Editing an antibody Fv against horse NK-lysin

The starting design was an antibody Fv set against helices and adjoining loops of the saposin B-type domain of NK-lysin, an antimicrobial peptide from Equus caballus. All structures here were predicted, and every statement about binding rests on a computed assessment of their interfaces, not on measurement.

Target sequence: QGIACWSCRKILQKLEDLVGEQPNEATINEAASRVCRNLGLLRGACKKIMRTCLRLISRDILAGKKPQEVCVDIKLCKHKA

Starting design: VH: QVQLQESGPGLVKPSETLSLTCTVSGFSVSSANGHWVRQAPGKGLEWLGVIHVSGSATYNTPFTSRLTISVDTSKNQFSLKLSSVTAADTAVYYCARQVKYYFLHWGQGTLVTVSS VL: EIVLTQSPDFQSVTPKEKVTITCRASQSVDQYLHWYQQKPDQSPKLLIKHISKLQSGIPSRFSGSGSGTDFTLTINSLEAEDAATYYCQQHESNIITFGQGTKLEIK

Here is the predicted structure of the unmutated complex.
Amino acid sequence: QGIACWSCRKILQKLEDLVGEQPNEATINEAASRVCRNLGLLRGACKKIMRTCLRLISRDILAGKKPQEVCVDIKLCKHKA
Amino acid sequence: QVQLQESGPGLVKPSETLSLTCTVSGFSVSSANGHWVRQAPGKGLEWLGVIHVSGSATYNTPFTSRLTISVDTSKNQFSLKLSSVTAADTAVYYCARQVKYYFLHWGQGTLVTVSS
Amino acid sequence: EIVLTQSPDFQSVTPKEKVTITCRASQSVDQYLHWYQQKPDQSPKLLIKHISKLQSGIPSRFSGSGSGTDFTLTINSLEAEDAATYYCQQHESNIITFGQGTKLEIK
């Protein structure tokens, strides 16, 4: 797993922290609007991921998938061998 | 306020099917994974399985041949059917709502006794 | 399957004592290790999520620590109402497991 996978996992972990304990379309969208703040070098990648993948990310969060699993679904991490 | 409540027969005969329903309020069954956990008298917690938001289910390995978990969105319920029961299936059955990766909300539990 | 093994199975304790319960996982569970309290004839209650994060409404005498495969629940200055059975739970795997439980009784 490379730098893209590590970055994706960090971004998705922050997103899930911001979503909190009542995940729904509104809370996920609100969290997505804030997640890229204060990420330093990851901010650009974060904005691209939120712009291009939020629909699939939202579905996966609602299904209870962990950041690693979400990052596999958006093709930034590989499946475990 | 989030609430879950189990319902179903308290007595089931050996070899028959145990059927339970979890009725939820304060959230939609379509918005969160629903789980079943059981506890034999004097024993620990045993996870049975989950119905995912996607509509698919995952079952604990010993139960894959006997267990079905399903959802009814129009009634805001999810259900458990366990076939071919024996005395070993006597337990308190809990339904629970997954939040992130843990069980924040639980039903009160219902005792099911498997006896002739 | 990820097996969680708790220690001790049972402990008789005096109020005001510090109590430590351990949970060992057969493989790493990353941050997906949580603790529950269950009093007699009650459903389980979430105490600590993600190793060390105290759930809202839980007294500060409860704390969690650990990493990798070794985790600890601590009750600092036990109260009588803490007599209960305690379980760890992992969700690193899609097959969820619980520890076998640790029962605390008051002397």

Residues are numbered sequentially along each chain; binder residues carry VH or VL. In CDR-H3, VH K100 formed a salt bridge with target D17, and VH Y101 hydrogen-bonded to target E16 while lying against K65 and K66. VH V99, VH Y102 and VL K49 gathered around target E21. VH N33 and VH V53 met the target helix at A63. VL Y32, VL H91 and VL E92 held target K66, and VL Q31 reached target Q13. This design was the first baseline.

The first mutant, VL Q31K in CDR-L1, was about as good a predicted binder as the baseline and was not kept. The lysine rested against target Q13 where the glutamine had made a hydrogen bond, suggesting that this bond was dispensable.

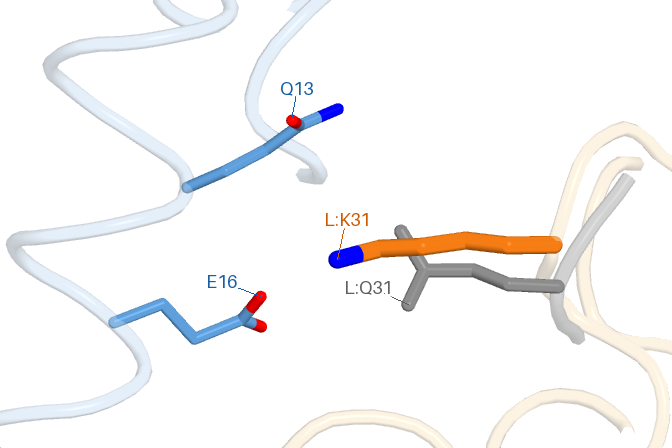
VL Q31K near target Q13 and E16, with the old side chain gray, the new one orange and target residues blue. Throughout, dashed lines are the polar contacts of just the one model drawn; only those that persist from model to model count as bonds in the text.

Pairing VH V53N with VL Y32D gave a far poorer predicted binder. The valine had leaned on target L62 and A63, and the tyrosine on target K66, but the mutant could not be placed reliably. Both edits removed nonpolar surface, a plausible cause.

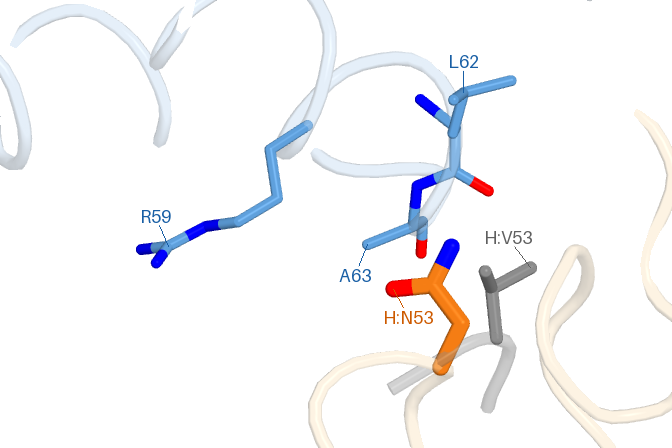
VH V53N with target R59, L62 and A63.

VH G34L in CDR-H1 with VL K53Q in CDR-L2 made a slightly better predicted binder, and both edits entered the baseline. Neither position touched the target consistently before or after. VH S54 gained packing and a backbone hydrogen bond with target L62, so the benefit may have been indirect.

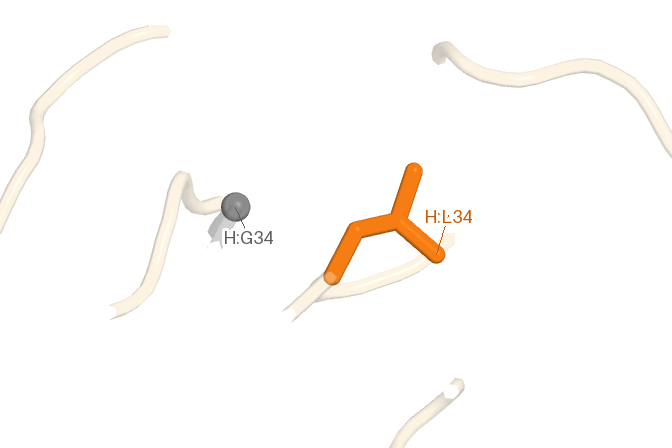
VH G34L, with no target residue close enough to draw.

With VH V53I and VH Y101H, the Fv was a far better predicted binder and became the baseline. The isoleucine only grazed target L62 and A63, while the histidine kept the tyrosine's hydrogen bond to target E16 and its packing against E16 and K66. VH N33 regained its bond to the target A63 backbone, and VH S54 left target L62. A smaller polar ring may have let the loops settle, but neither edit was tested alone.

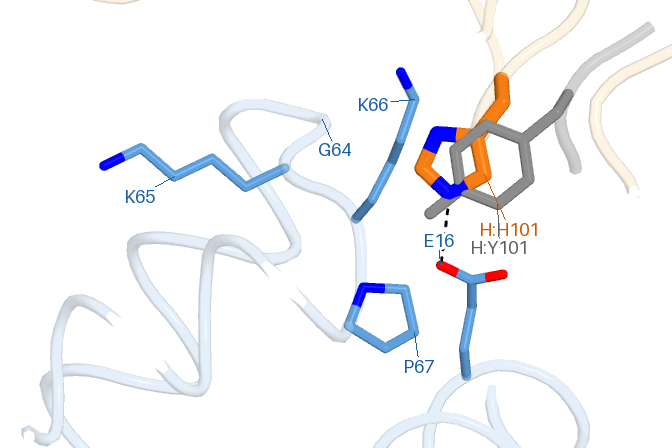
VH Y101H among target E16, K65, K66 and P67.

The mutant carrying VH Y102H and VL Q55N was a much poorer predicted binder. Both original residues had hydrogen-bonded to target E21. The histidine kept its bond but lost the tyrosine's packing, and the shorter asparagine scarcely reached E21. Shrinking both probably loosened the fit around this glutamate.

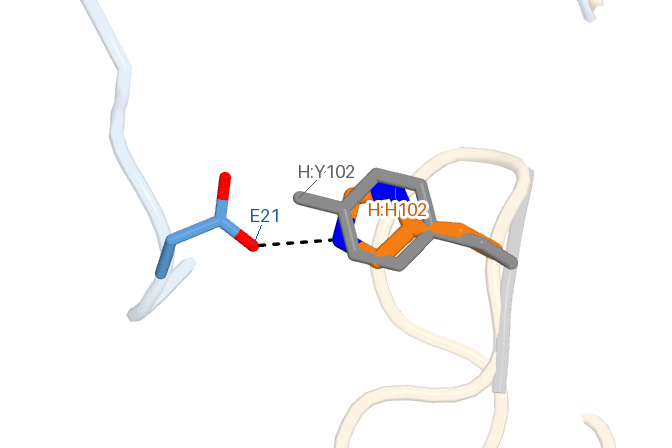
VH Y102H beside target E21.

VH A32S, in CDR-H1, left predicted binding essentially unchanged, and the baseline stood. Neither alanine nor serine made a lasting target contact. The salt bridge from VL E92 to target K80 disappeared at no evident cost.

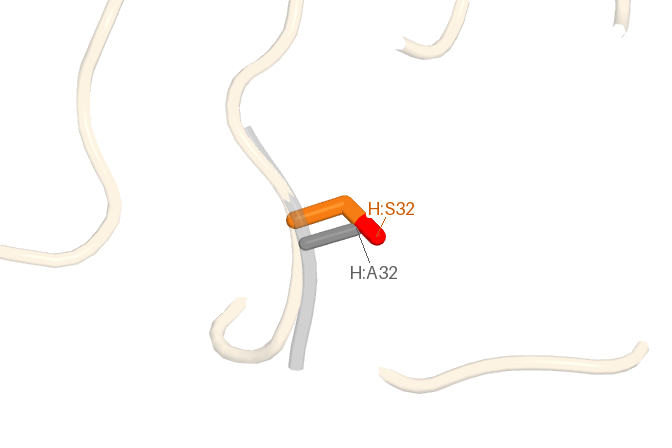
VH A32S, with no target residue within drawing range.

Combining VH L104K and VL Y32E produced a far poorer predicted binder. The leucine had lain against target E21 and the tyrosine against target K66, so the new charges looked complementary, yet no dependable pose emerged. Burying a charge costs hydration, which a nearby opposite charge may not have repaid.

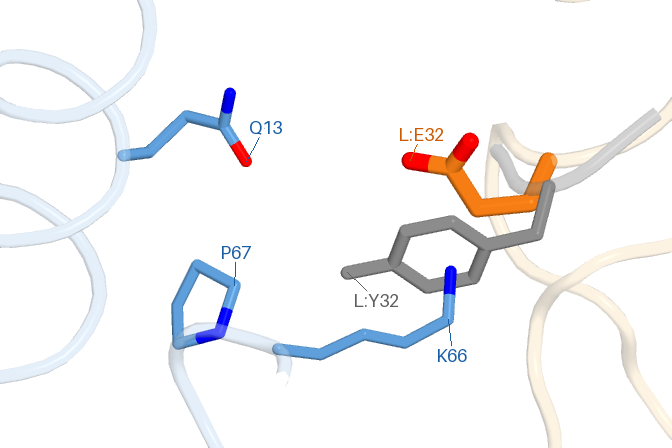
VL Y32E with target Q13, K66 and P67.

VH V99K together with VL Q55Y was a much poorer predicted binder. The lysine packed against target E21 as the valine had, without forming a salt bridge, and the tyrosine lost the glutamine's hydrogen bond to E21. The Fv shifted, and VH N33 let go of target A63. The larger side chains may have crowded the site.

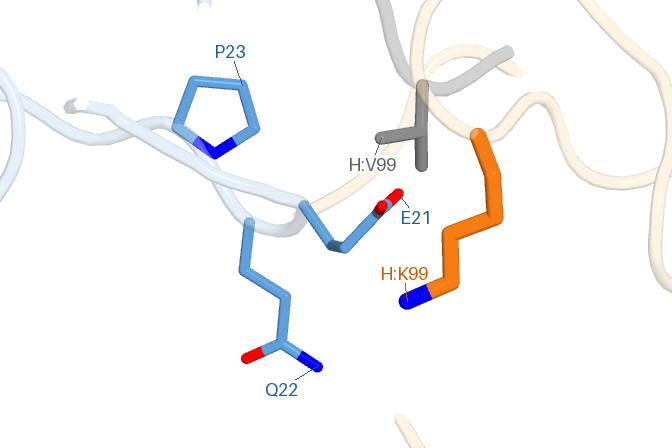
VH V99K near target E21, Q22 and P23.

Next came VH I53W with VL E92D, a far poorer predicted binder. The tryptophan engaged target A63 more closely than the isoleucine and bonded to its backbone, while VH N33 lost its own bond there. The aspartate kept the backbone bond to target K66 but gave up the salt bridge with K80. The bulky ring may have disturbed its neighbours.

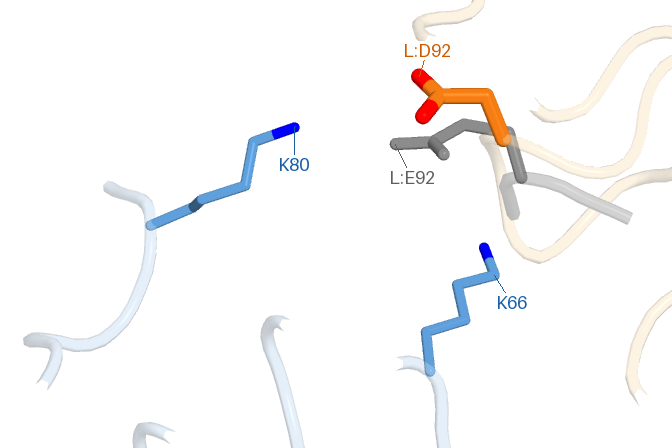
VL E92D with target K66 and K80.

Introducing VH N33Y and VL S93E made the Fv a much poorer predicted binder. The tyrosine exchanged the asparagine's bond to the target A63 backbone for one to I61 and pressed against P23 and G64. VL position 93 only brushed target K66 either way. The pose moved and VH K100 lost its bonds to the target backbone, perhaps to make room for the ring.

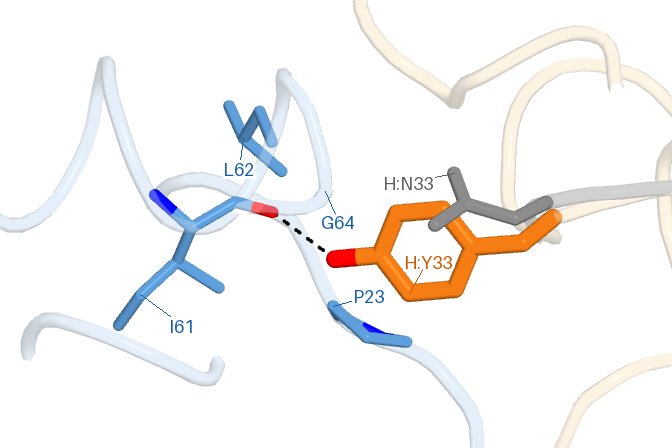
VH N33Y near target P23, I61, L62 and G64, with the old binder laid onto the new pose.

VL E92Y alone, in CDR-L3, was neither a better nor a poorer predicted binder and was set aside. It lost both the backbone bond to target K66 and the salt bridge with K80. That tolerance suggested that VH I53W had been the more damaging partner of VL E92D.

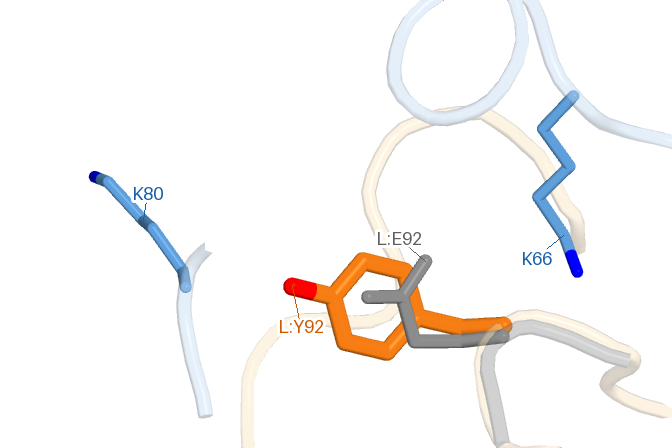
VL E92Y beside target K66 and K80.

The single edit VL Y32L yielded a comparable predicted binder, leaving the baseline in place. Leucine lay against target K66 just as tyrosine had. Since both mutants with an acid here had lacked a reliable pose, the position seemed to need nonpolar contact with the lysine, though not necessarily a ring.

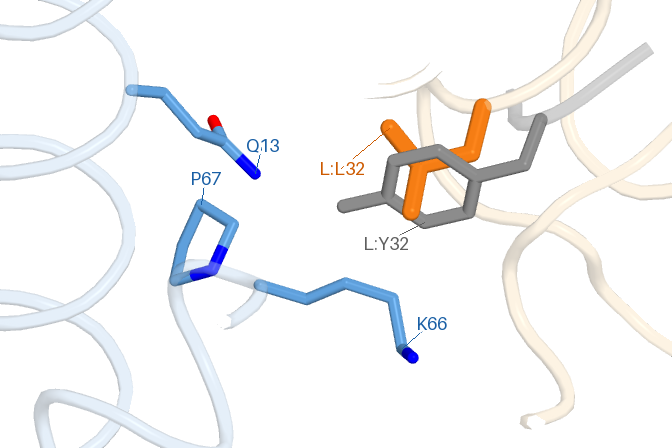
VL Y32L with target Q13, K66 and P67.

VH H101T plus VL H50K was a far poorer predicted binder. The threonine still touched target K66 but lost the histidine's hydrogen bond and packing with E16. The lysine, replacing a residue that had only skimmed target E16, gained a salt bridge with D17. That bridge apparently could not offset the losses, which included the VH N33 bond to target A63.

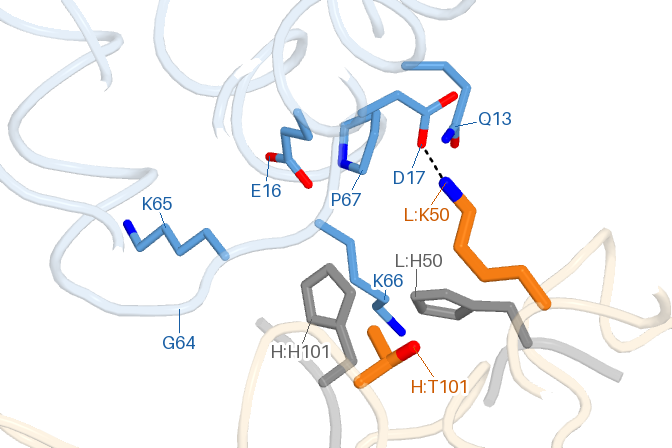
VH H101T and VL H50K with target Q13, E16, D17 and K66.

With VH K100N and VL Q31Y, predicted binding stayed about level, and neither edit was kept. The asparagine bonded to target D17 in place of the lysine's contacts with E16 and G20. The tyrosine extended the glutamine's reach from target Q13 to D17. These gains may have balanced the bonds lost by VH N33 and VH Y102.

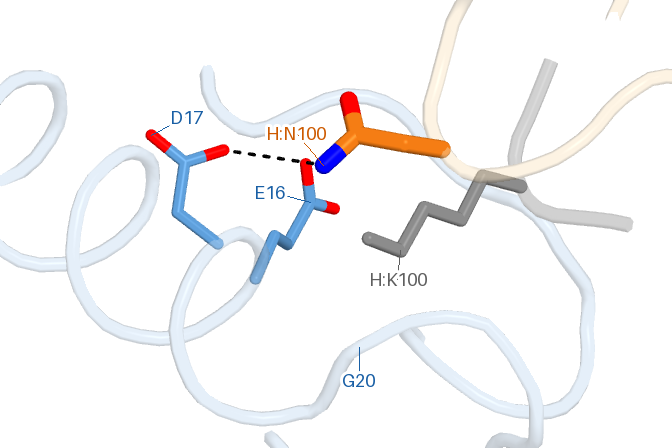
VH K100N near target E16, D17 and G20.

VH K100L on its own was a better predicted binder and became the baseline. The lysine had bonded to the backbone of target E16 and G20; the leucine instead nestled against E16 and P23. VH V99 also reached target P23, VL Q53 bonded to D17 and VL S56 to E21, while VH Y102 released E21. Despite the surrounding acids, this spot seemed to suit a branched hydrocarbon able to cover the proline ring.

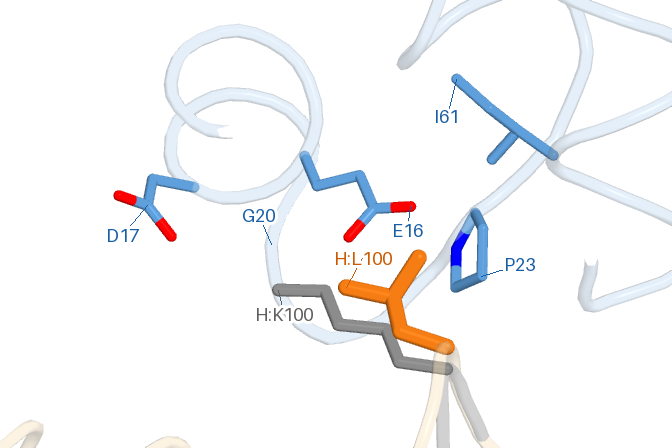
VH K100L among target E16, D17, G20, P23 and I61.

The combination of VH H101D and VL D30H was a far poorer predicted binder. No trustworthy pose was found. VL D30 had hardly touched target Q13, whereas VH H101 had bonded to target E16, so repulsion between the new aspartate and E16 was the likelier, though unisolated, cause.

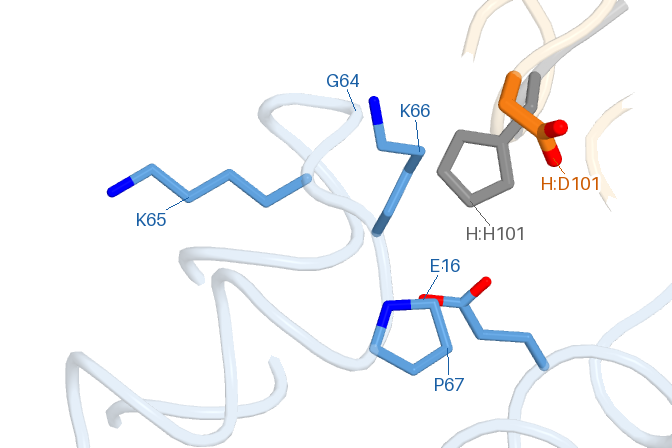
VH H101D with target E16, K65 and K66.

VH H101N with VL H91D gave a much poorer predicted binder. VH H101 had spanned target E16 and K66, and VL H91 had bonded to K66 through its backbone; the mutant had no credible placement. Losing either ring might have upset the fit, but there were no new contacts to distinguish the two.

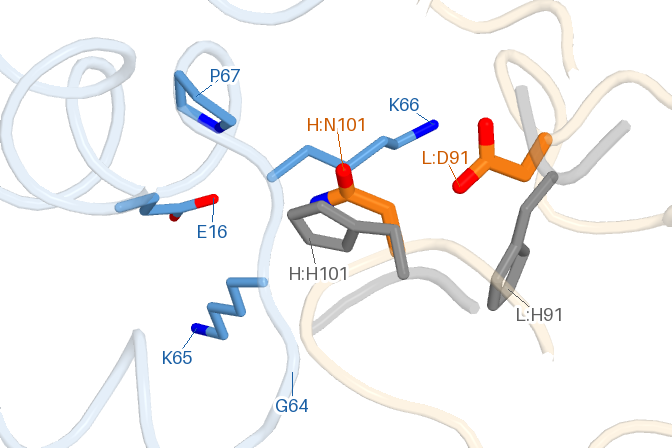
VH H101N and VL H91D near target E16, K66 and P67.

The best design overall carried VH G34L, VH V53I, VH K100L, VH Y101H and VL K53Q. It was a far better predicted binder than the start, with a confidently modelled interface.

Final design: VH: QVQLQESGPGLVKPSETLSLTCTVSGFSVSSANLHWVRQAPGKGLEWLGVIHISGSATYNTPFTSRLTISVDTSKNQFSLKLSSVTAADTAVYYCARQVLHYFLHWGQGTLVTVSS VL: EIVLTQSPDFQSVTPKEKVTITCRASQSVDQYLHWYQQKPDQSPKLLIKHISQLQSGIPSRFSGSGSGTDFTLTINSLEAEDAATYYCQQHESNIITFGQGTKLEIK

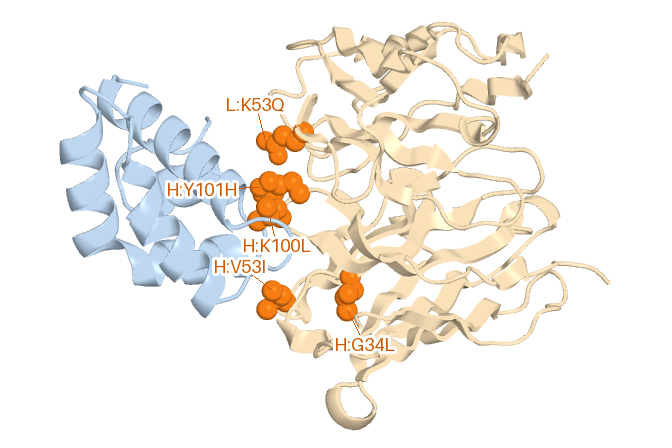
The final complex, with the target pale blue, the binder pale orange and side chains that differ from the start as orange spheres.

The predictions favored a binder centred on target E16, E21, P23 and K66. At VH 101 they preferred a ring that could hydrogen-bond to target E16 while lying against K66, with histidine in the best design. Branched nonpolar residues at VH 99 and VH 100 covered target P23, and tyrosine or leucine at VL 32 supported target K66. Charged and polar partners, VL K49, VL Q55 and VL S56, surrounded target E21, while the amides of VL Q53 and VH N33 bonded to target D17 and the A63 backbone, respectively. Contacts with target Q13 and K80 appeared negotiable.

The features to avoid were less certain, because each came from paired edits: acids at VL 32 or VL 91, small or acidic residues at VH 101, bulky rings at VH 33 or VH 53, and resized or newly charged side chains around target E21. Although this surface was rich in charges, the predictions favored close packing and well-placed hydrogen bonds over simply adding opposite charges.